Nanobody variants against a YdjC-like protein

The target was a YdjC-like protein from Holdemania.

Target sequence: MTRMKRCLVKADDYGFTEAISLGILKAYREGIVRSTGVMVNMPAAPAALGWLREAEGLCLGLHINIVVGKPAADPALIPNLIDEQGVFHSSKKYRAELAAGRDPIPDLDQAVAEVEAQIRRFIALTGRRPEYLEGHAVRSPHLLEAMALLAKRYDLPHLSYLENCDHRLTERPQRAASIYPFYDQGVEPAAYFTEDLGGIAELPLSLVTLHPGYLDREIYRMSSFTDVRIKDLEAATAPEVKAWFAKKDIALISFRDITQY

Starting nanobody (VHH) sequence: EVQLLESGGGEVQPGGSLRLSCAASGVFISNNDMHWYRQAPGKQREWVSTILANGRPEYAESVKGRFTISRDNAKNTLYLQMSSLRAEDTAVYYCARSFPDDMDPDVWGQGTLVTVKP

Co-folded model of the target and the binder:
């Protein structure tokens, strides 16, 4: 007995810059993206969230960011997360801590304060609770614990490392093979999907993570993930990709479809 | 399949210079964050330097001003130019790759030994 297969395509980094956000919006409106994680502490986030007033079908999660920009919490509550200028520590510091075998986020209480402040900022900017919670870039036991605690407190799905998806998910999606190694092999962006290099058709419920976006000069200052975003945007909006999902009878869904309310 | 192969290690006098290379295959180094790490005998692995996919270099404080990370995207090769070498720089040096904005490397080379004579 064969059930219709489902694929959850999420685009990370909404609100990171205006150009990134416009690219994600295009990937939703014209393409295969159905979920996006919002970086609420970034200066572009208020304007970018305003653009979603007519995009109610896009599932909006909170993409917790503690590695770029200013914190959402009162700096007095999180002194170990910020530098002398009041912005988050650079990736250099986190790499040094990880290499030494230490948690790059040394204090659970400060992680909790910042994660909760980002949840509250999401609500202030959108008028709604985030539909899921996930992390950006940093693998930290304290950050993961903070997100799990607050996901339970706010009654939200928690998607970091999937293993810790809690009581609100009705089923656990399985990650497709990442698109990024295939870019490294020179594979054209749409071919990842049309040749099913991710193994999507083999999974009852697959998860594909993309980072589509247009580029502005700001993203080159703030992220090493730059020109690859254009490839993801091409893949996410290619007409042959949408046709491939239809041909394979794979439904494009969001986290709303696997969340118990 | 991603493979990283380091070369250029050897013995050098204090104050000397050495250039390490890391030939990459199965990956475009220009699409990735590329790193040098080192491990001295009996010590924990230590981050040395990173060149981000966007080309921006980063250095550990212990090597800043003495080491220069660079890459040749056409040759798909990462470099570490080391100068003013000290006995404390003696270690096996590893090339590593992480996806952009991911701080944990997922691919490692086998390493090349650098010995700075006492």
């Amino acid at each position: 007995m064969t059930r219709m297969k489902r694929c959850l395509v999420k685009a990370d980094d909404y609100g990171f810059t205006e150009a990134i956000s416009l690219g994600i919006l295009k990937a939703y409106r014209e393409g295969i993206v159905r979920s996006t994680g919002v970086m609420v502490n970034m200066p572009a986030a208020p304007a970018a969230l305003g653009w979603l007033r007519e995009a109610e079908g896009l599932c909006l999660g909170l993409h917790i960011n503690i590695v770029v920009g200013k914190p959402a919490a009162d700096p007095a509550l999180i002194p170990n997360l910020i530098d002398e200028q009041g912005v988050f520590h650079s990736s250099k510091k986190y790499r040094a801590e990880l290499a030494a075998g230490r948690d790059p986020i040394p204090d659970l209480d400060q992680a909790v304060a910042e994660v909760e402040a980002q949840i509250r900022r999401f609500i202030a900017l959108t008028g709604r609770r985030p539909e899921y919670l996930e992390g950006h870039a940093v693998r930290s036991p304290h950050l993961l614990e903070a997100m799990a605690l607050l996901a339970k407190r706010y009654d939200l799905p928690h998607l970091s490392y999937l293993e810790n998806c809690d009581h609100r998910l009705t089923e656990r999606p399985q990650r497709a093979a990442s698109i990024y190694p295939f870019y490294d092999q020179g594979v054209e962006p749409a071919a990842y999907f049309t040749e099913d290099l991710g193994g999507i058709a083999e999974l009852p419920l697959s998860l594909v993570t993309l980072h589509p976006g247009y580029l502005d000069r700001e993203i080159y200052r703030m992220s090493s993930f730059t020109d690859v975003r254009i490839k993801d945007l091409e893949a996410a909006t290619a007409p042959e990709v949408k046709a491939w999902f239809a041909k394979k009878d794979i439904a494009l869904i969001s986290f709303r479809d696997i969340t118990q309310y | 399949e991603v493979q990283l192969l380091e070369s250029g290690g050897g013995e050098v006098q204090p104050g000397g210079s050495l250039r390490l290379s890391c030939a990459a295959s199965g990956v475009f180094i220009s699409n990735n964050d590329m790193h040098w790490y080192r491990q001295a005998p009996g010590k924990q692995r230590e981050w040395v330097s990173t060149i981000l996919a966007n080309g921006r270099p980063e250095y550990a404080e212990s090597v800043k001003g003495r080491f220069t990370i660079s890459r040749d995207n056409a040759k798909n090769t990462l470099y570490l130019q080391m100068s003013s070498l000290r006995a404390e720089d003696t270690a096996v040096y590893y090339c590593a790759r992480s996806f952009p904005d991911d701080m944990d490397p997922d691919v490692w080379g086998q390493g090349t030994l650098v010995t700075v004579k006492p």

All structures and outcomes here were predicted by computation rather than measured, and real binding may differ.

1. Asp101Glu lengthened an acidic side chain in the binder's CDR3 (numbering is sequential along each chain). Asp101 had hydrogen-bonded to target Ser223 and Ser224 and formed a salt bridge with target Arg229. Incorporating Asp101Glu was predicted to reduce affinity, so the starting design remained the current lead. The variant could not be placed reliably on the target. Since the charge was unchanged, the extra length probably disturbed closely spaced hydrogen bonds.

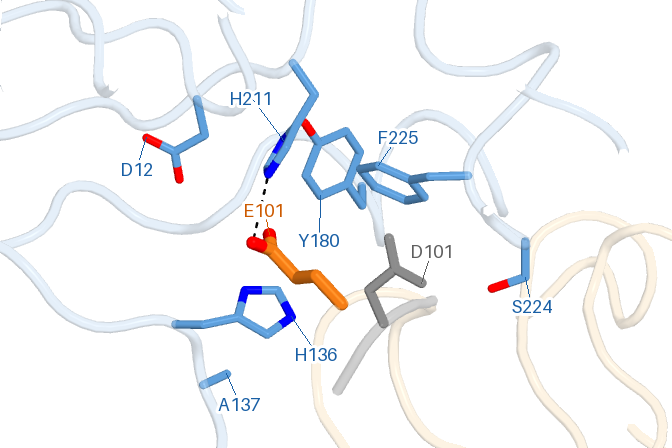
Asp101Glu, with the old side chain in gray, the new one in orange and target residues, including His211, Ser224 and Phe225, in blue. In every panel, a dashed line is a polar contact in that particular model; the description keeps to bonds found in a majority of the models.

2. Val27Phe put an aromatic ring in CDR1, where the valine had rested against target Asp184. The variant's predicted affinity for the target decreased relative to the current lead. Its binding position was too uncertain to assign new contacts, but the ring may have needed more room than the loop could offer.

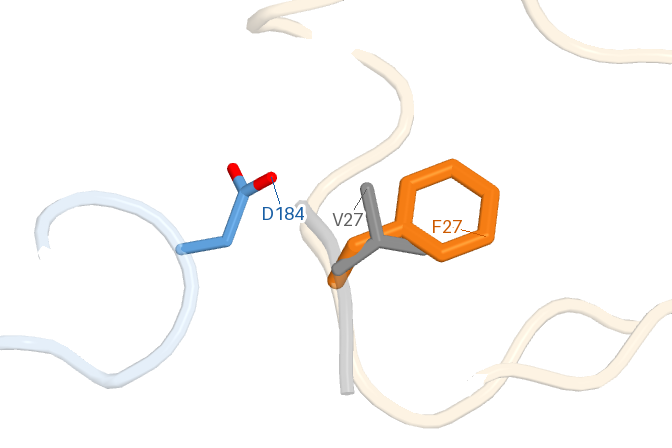
Val27Phe beside target Asp184.

3. Asn31Leu replaced a polar CDR1 residue that had only grazed target Tyr183, Asp184, Val228 and Lys231. The change was best thought of as neutral for predicted binding, and it was not kept. Leucine settled against target Tyr183, a reasonable partner for a nonpolar side chain, but this packing apparently did no more than make up for the lost amide.

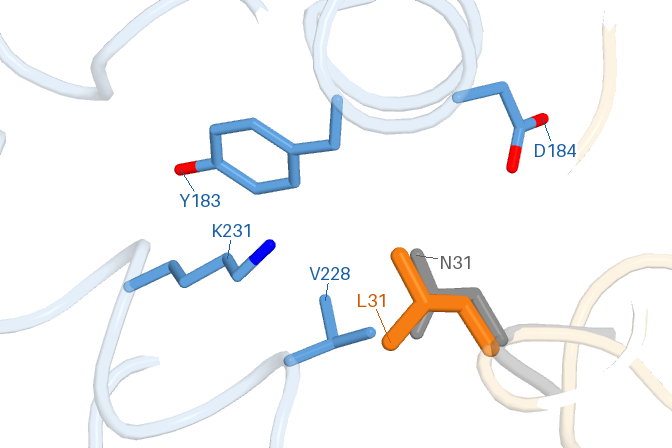
Asn31Leu with target Tyr183, Asp184, Val228 and Lys231.

4. Asn31Asp gave the same binder residue, lightly touching target Asp184 and its neighbors, a negative charge with little change in shape. Incorporating it was expected to weaken binding compared with the current lead. No dependable complex emerged. Given that leucine had been tolerated, repulsion from target Asp184 was a likelier cause than a strict need for asparagine.

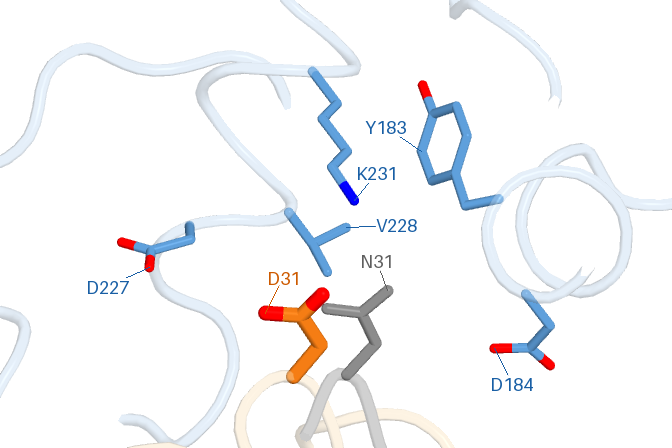
Asn31Asp with target Tyr183, Asp184, Asp227, Val228 and Lys231.

5. Met103Trp enlarged a CDR3 residue that had nestled among target Val67, Ser91, Tyr94 and Val138. The variant's computed affinity fell below that of the current lead, and its placement was uncertain. Methionine can bend to follow an irregular surface, whereas the broad, rigid rings of tryptophan may not have fitted this one.

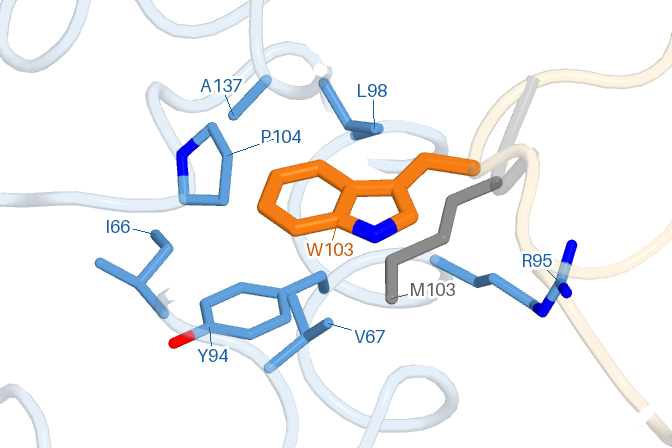
Met103Trp among target Val67, Tyr94, Arg95, Leu98 and Ala137.

6. Asn54Arg brought a long, positive side chain into CDR2, where asparagine had hydrogen-bonded to the backbone of target Tyr220 and Ser223. This amounted to a downgrade in predicted binding, and the current lead stood. The new contacts could not be established, but a site so close to the target's backbone plausibly had too little space for arginine.

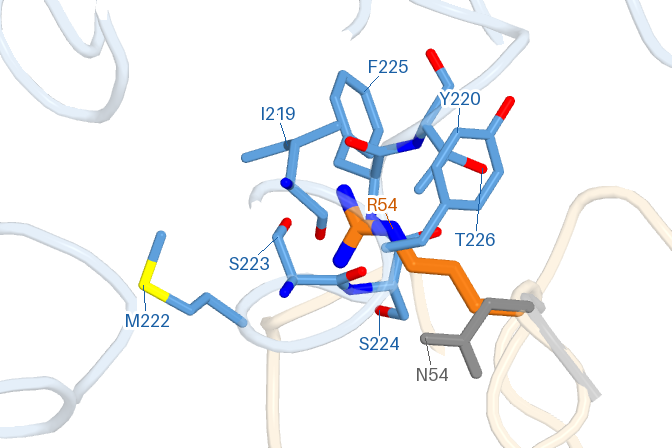
Asn54Arg, overlaid on the earlier design's pose, near target Tyr220, Ser223, Ser224 and Thr226.

7. Phe28Leu exchanged a CDR1 ring that had lain against target Asp184 for a smaller, aliphatic side chain. Incorporating Phe28Leu was predicted to boost affinity, and this design became the current lead. Leu28 still touched target Asp184, while binder Val27 lost its contact with that residue and binder Asn31 gained a hydrogen bond to it. Farther away, binder Met103 added packing against target Arg95 and a backbone-to-backbone hydrogen bond with target Ala137. Removing the ring may have let both loops seat more comfortably.

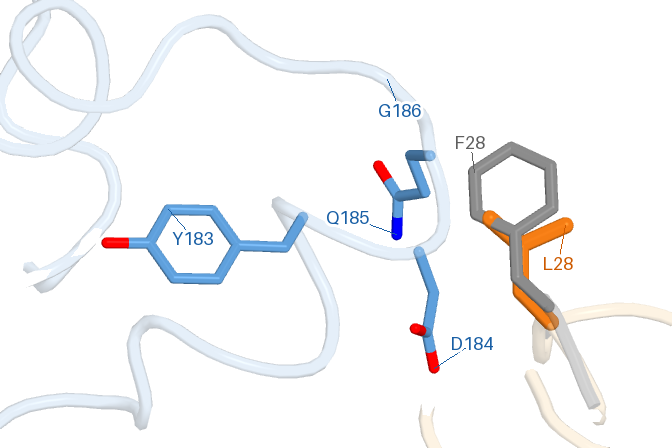
Phe28Leu beside target Tyr183, Asp184, Gln185 and Gly186.

8. Asp101Leu placed a nonpolar side chain of similar size where the current lead's aspartate hydrogen-bonded to target Ser223 and Ser224. The variant's modelled affinity decreased, and no trustworthy binding arrangement was found. Leucine's side chain cannot accept hydrogen bonds from serine. Together with the glutamate result, this suggested that the position needed both polarity and a short reach.

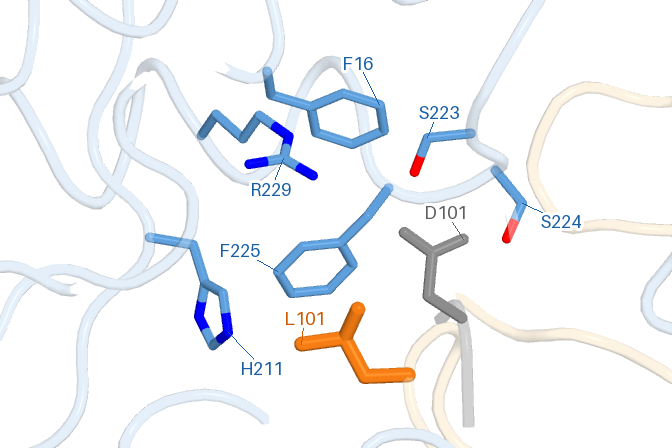
Asp101Leu with target His211, Ser223, Ser224, Phe225 and Arg229.

9. Leu28Lys introduced a positive charge at the CDR1 position that leaned on target Asp184. It counted as a neutral change for predicted binding, so leucine stayed. Lysine likewise packed against target Asp184, without forming a salt bridge. The earlier gain here therefore seemed to come from shedding the aromatic ring more than from anything unique to leucine.

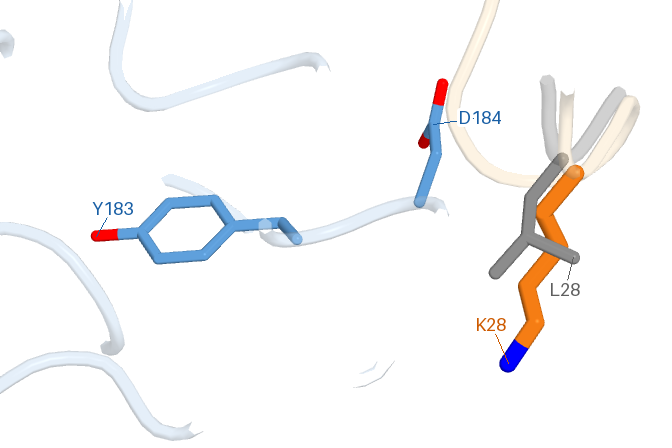
Leu28Lys beside target Tyr183 and Asp184.

10. Asn54Ser shortened the CDR2 residue that hydrogen-bonded to the backbone of target Tyr220 and Ser223. Incorporating it was not expected to alter affinity appreciably, and it was not carried forward. Serine only brushed target Tyr220, Ser224 and Thr226. Elsewhere, binder Asp101 gained contact with target Phe225, and binder Met103 lost its backbone bond to target Ala137. The asparagine's hydrogen bonds appeared dispensable when its replacement was small and polar.

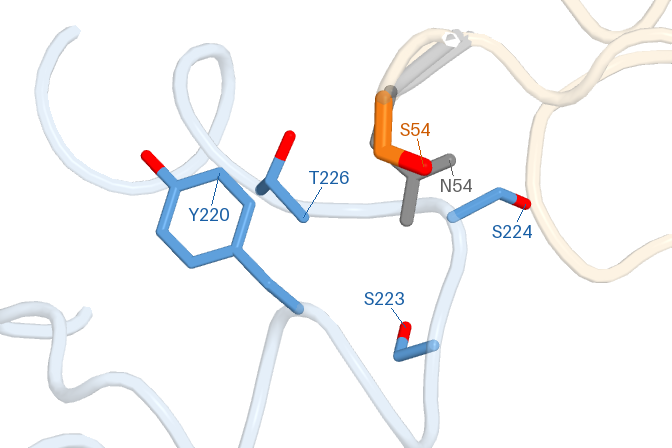
Asn54Ser with target Tyr220, Ser223, Ser224 and Thr226.

11. Asn54Leu swapped the same backbone-binding amide for a branched hydrocarbon. The variant's predicted affinity was lower than the current lead's, even though leucine packed against target Tyr220 and Thr226. It may have shielded polar backbone groups from water without offering them a partner. With serine tolerated and arginine disfavored, the position seemed to suit compact, polar residues.

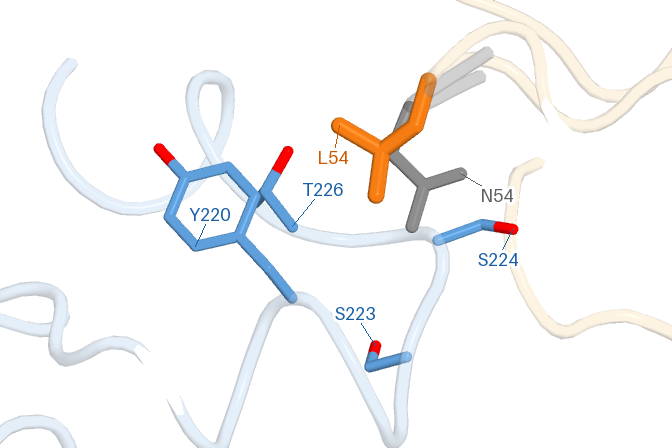
Asn54Leu with target Tyr220, Ser223, Ser224 and Thr226.

12. His35Glu put an acid in CDR1, where histidine had lain against target Arg95. The result was a large downgrade to predicted binding, and the change was dropped. No reliable complex was available to show why. Although glutamate can pair with arginine, it may have lacked the geometry to do so here, while giving up the flat ring that the arginine had rested on.

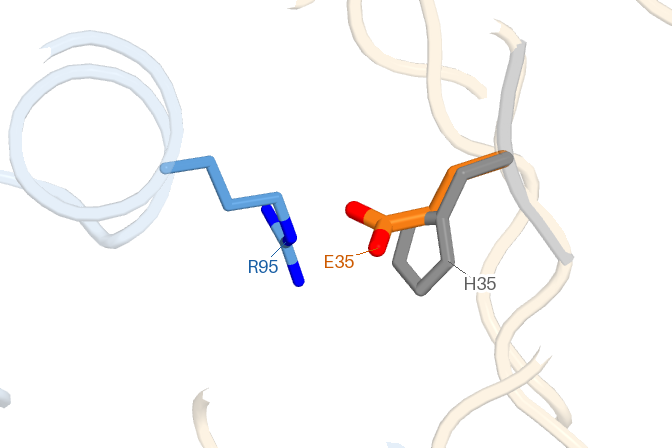
His35Glu, overlaid on the earlier design's pose, beside target Arg95.

13. Pro100Ile altered a CDR3 residue that had sat against target Ser224 and Phe225. Incorporating Pro100Ile was computed to reduce affinity relative to the current lead, and the binder's position became uncertain. Isoleucine is also nonpolar, so the loss may have reflected proline's compact shape or its restraint of the backbone just ahead of binder Asp101.

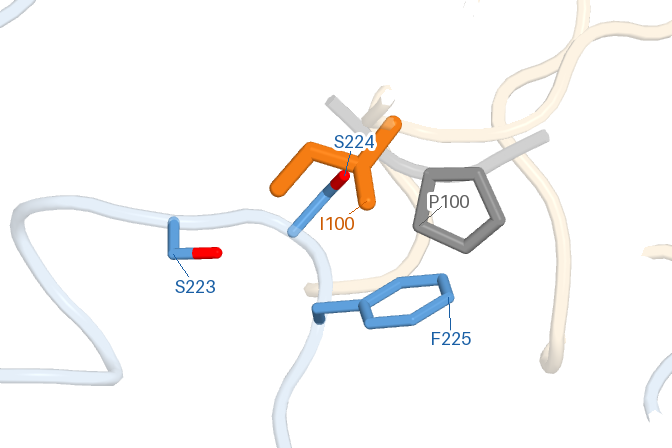
Pro100Ile with target Ser223, Ser224 and Phe225.

14. Glu58Asp shortened a CDR2 acid that had hydrogen-bonded to target Ser91, touched target Lys92 and formed a salt bridge with target Arg95. The variant's predicted affinity increased, and it became the current lead, carrying Phe28Leu+Glu58Asp. Aspartate traded those contacts for a salt bridge with target Lys92. The shorter side chain may have paired with less strain or less loss of flexibility, though the contacts alone did not explain the gain.

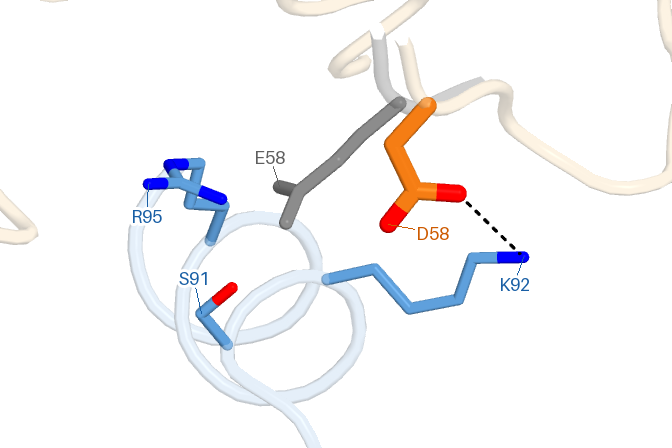
Glu58Asp with target Ser91, Lys92 and Arg95.

15. Asp102Met replaced a CDR3 acid that had made only glancing contact with target Ala137. This was a large upgrade to predicted binding, and the design became the current lead, retaining both earlier changes. Methionine packed against target Ala137, while binder Met103 lost contact with target Val67. A flexible, nonpolar side chain probably suited the alanine's surface better than a charge, which is costly to draw out of water without a partner.

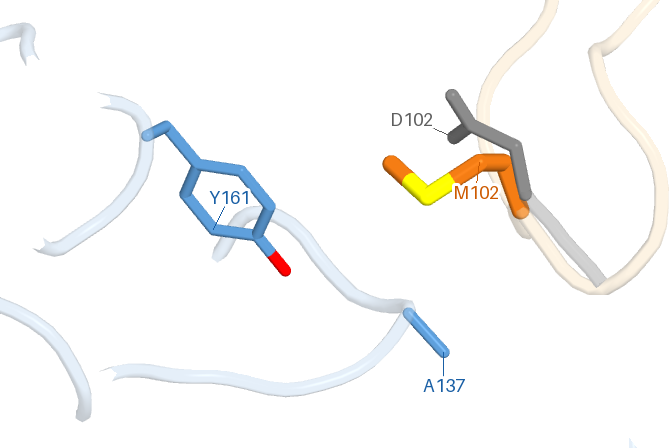
Asp102Met beside target Ala137 and Tyr161.

16. Phe99Val shrank a CDR3 residue whose ring had packed against target Tyr180 and Phe225. The variant's expected affinity decreased sharply from that of the current lead. Valine made no consistent contact with the target, and binder Leu28 also lost a backbone hydrogen bond to target Asp184. Valine was probably too short to reach the aromatic patch, and losing that support may have loosened CDR1 as well.

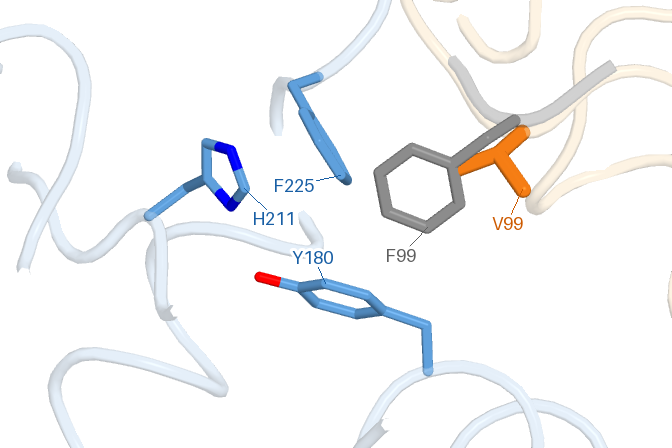
Phe99Val with target Tyr180, His211 and Phe225.

17. Arg56Trp placed a bulky aromatic residue in CDR2, where arginine had hydrogen-bonded to the backbone of target Tyr220. It was a downgrade in modelled binding and was not kept. Tryptophan only skimmed target Tyr220, although binder Met102 gained a backbone hydrogen bond to target Arg95 and binder Met103 gained packing against target Ala137. These additions apparently did not make up for losing a long, flexible hydrogen-bond donor.

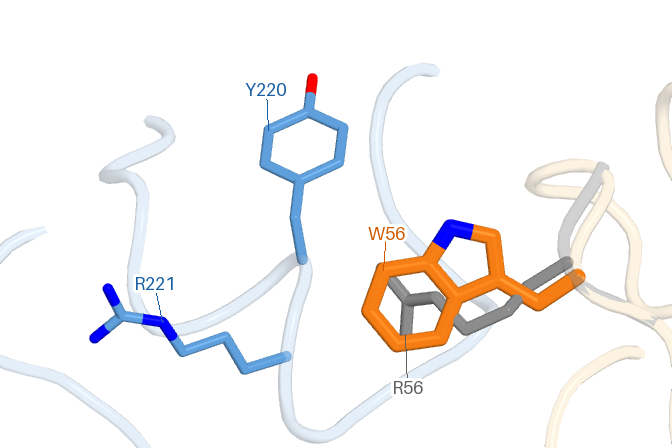
Arg56Trp beside target Tyr220 and Arg221.

The best design of the series was Phe28Leu+Glu58Asp+Asp102Met. Its predicted binding ranked far above that of the starting design, and its interface was modelled with confidence.

Final nanobody sequence: EVQLLESGGGEVQPGGSLRLSCAASGVLISNNDMHWYRQAPGKQREWVSTILANGRPDYAESVKGRFTISRDNAKNTLYLQMSSLRAEDTAVYYCARSFPDMMDPDVWGQGTLVTVKP

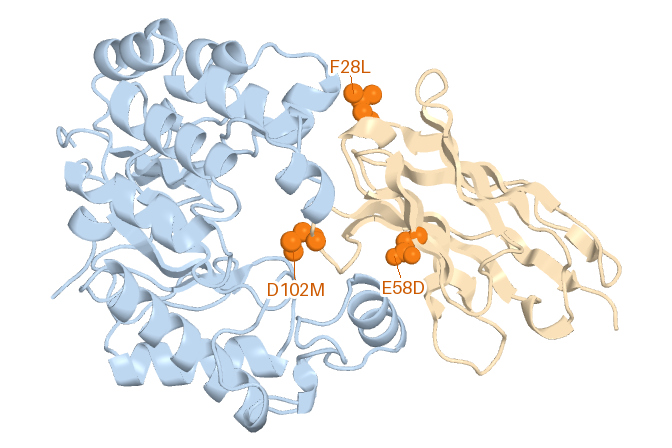
The whole final complex, with the target in pale blue, the binder in pale orange and the side chains of Phe28Leu+Glu58Asp+Asp102Met as orange spheres.

Overall, the predictions favored a CDR3 that combined nonpolar packing with precise hydrogen bonding. They preferred an aromatic ring at binder position 99 against target Tyr180 and Phe225, proline at 100, and a short acid at 101 for target Ser223 and Ser224. Flexible methionines suited position 102, against target Ala137, and position 103, against target Ser91, Tyr94, Arg95 and Val138.

Outside CDR3, the predictions favored histidine at binder position 35 against target Arg95, aspartate at 58 for target Lys92, and arginine at 56 for the backbone of target Tyr220. A small polar residue suited position 54, and either leucine or lysine suited position 28. Binder Asp33, Leu52 and Asp104 and the framework residues Tyr37, Gln44, Trp47 and Glu61 also contacted the target, but their preferences went untested.

The predictions argued against added bulk at binder positions 27, 54 and 103, aromatic rings at 28 and 56, acids at 31, 35 and 102, and leucine at 54. They also disfavored trimming Phe99 to valine, exchanging Pro100 for isoleucine, and making Asp101 longer or nonpolar.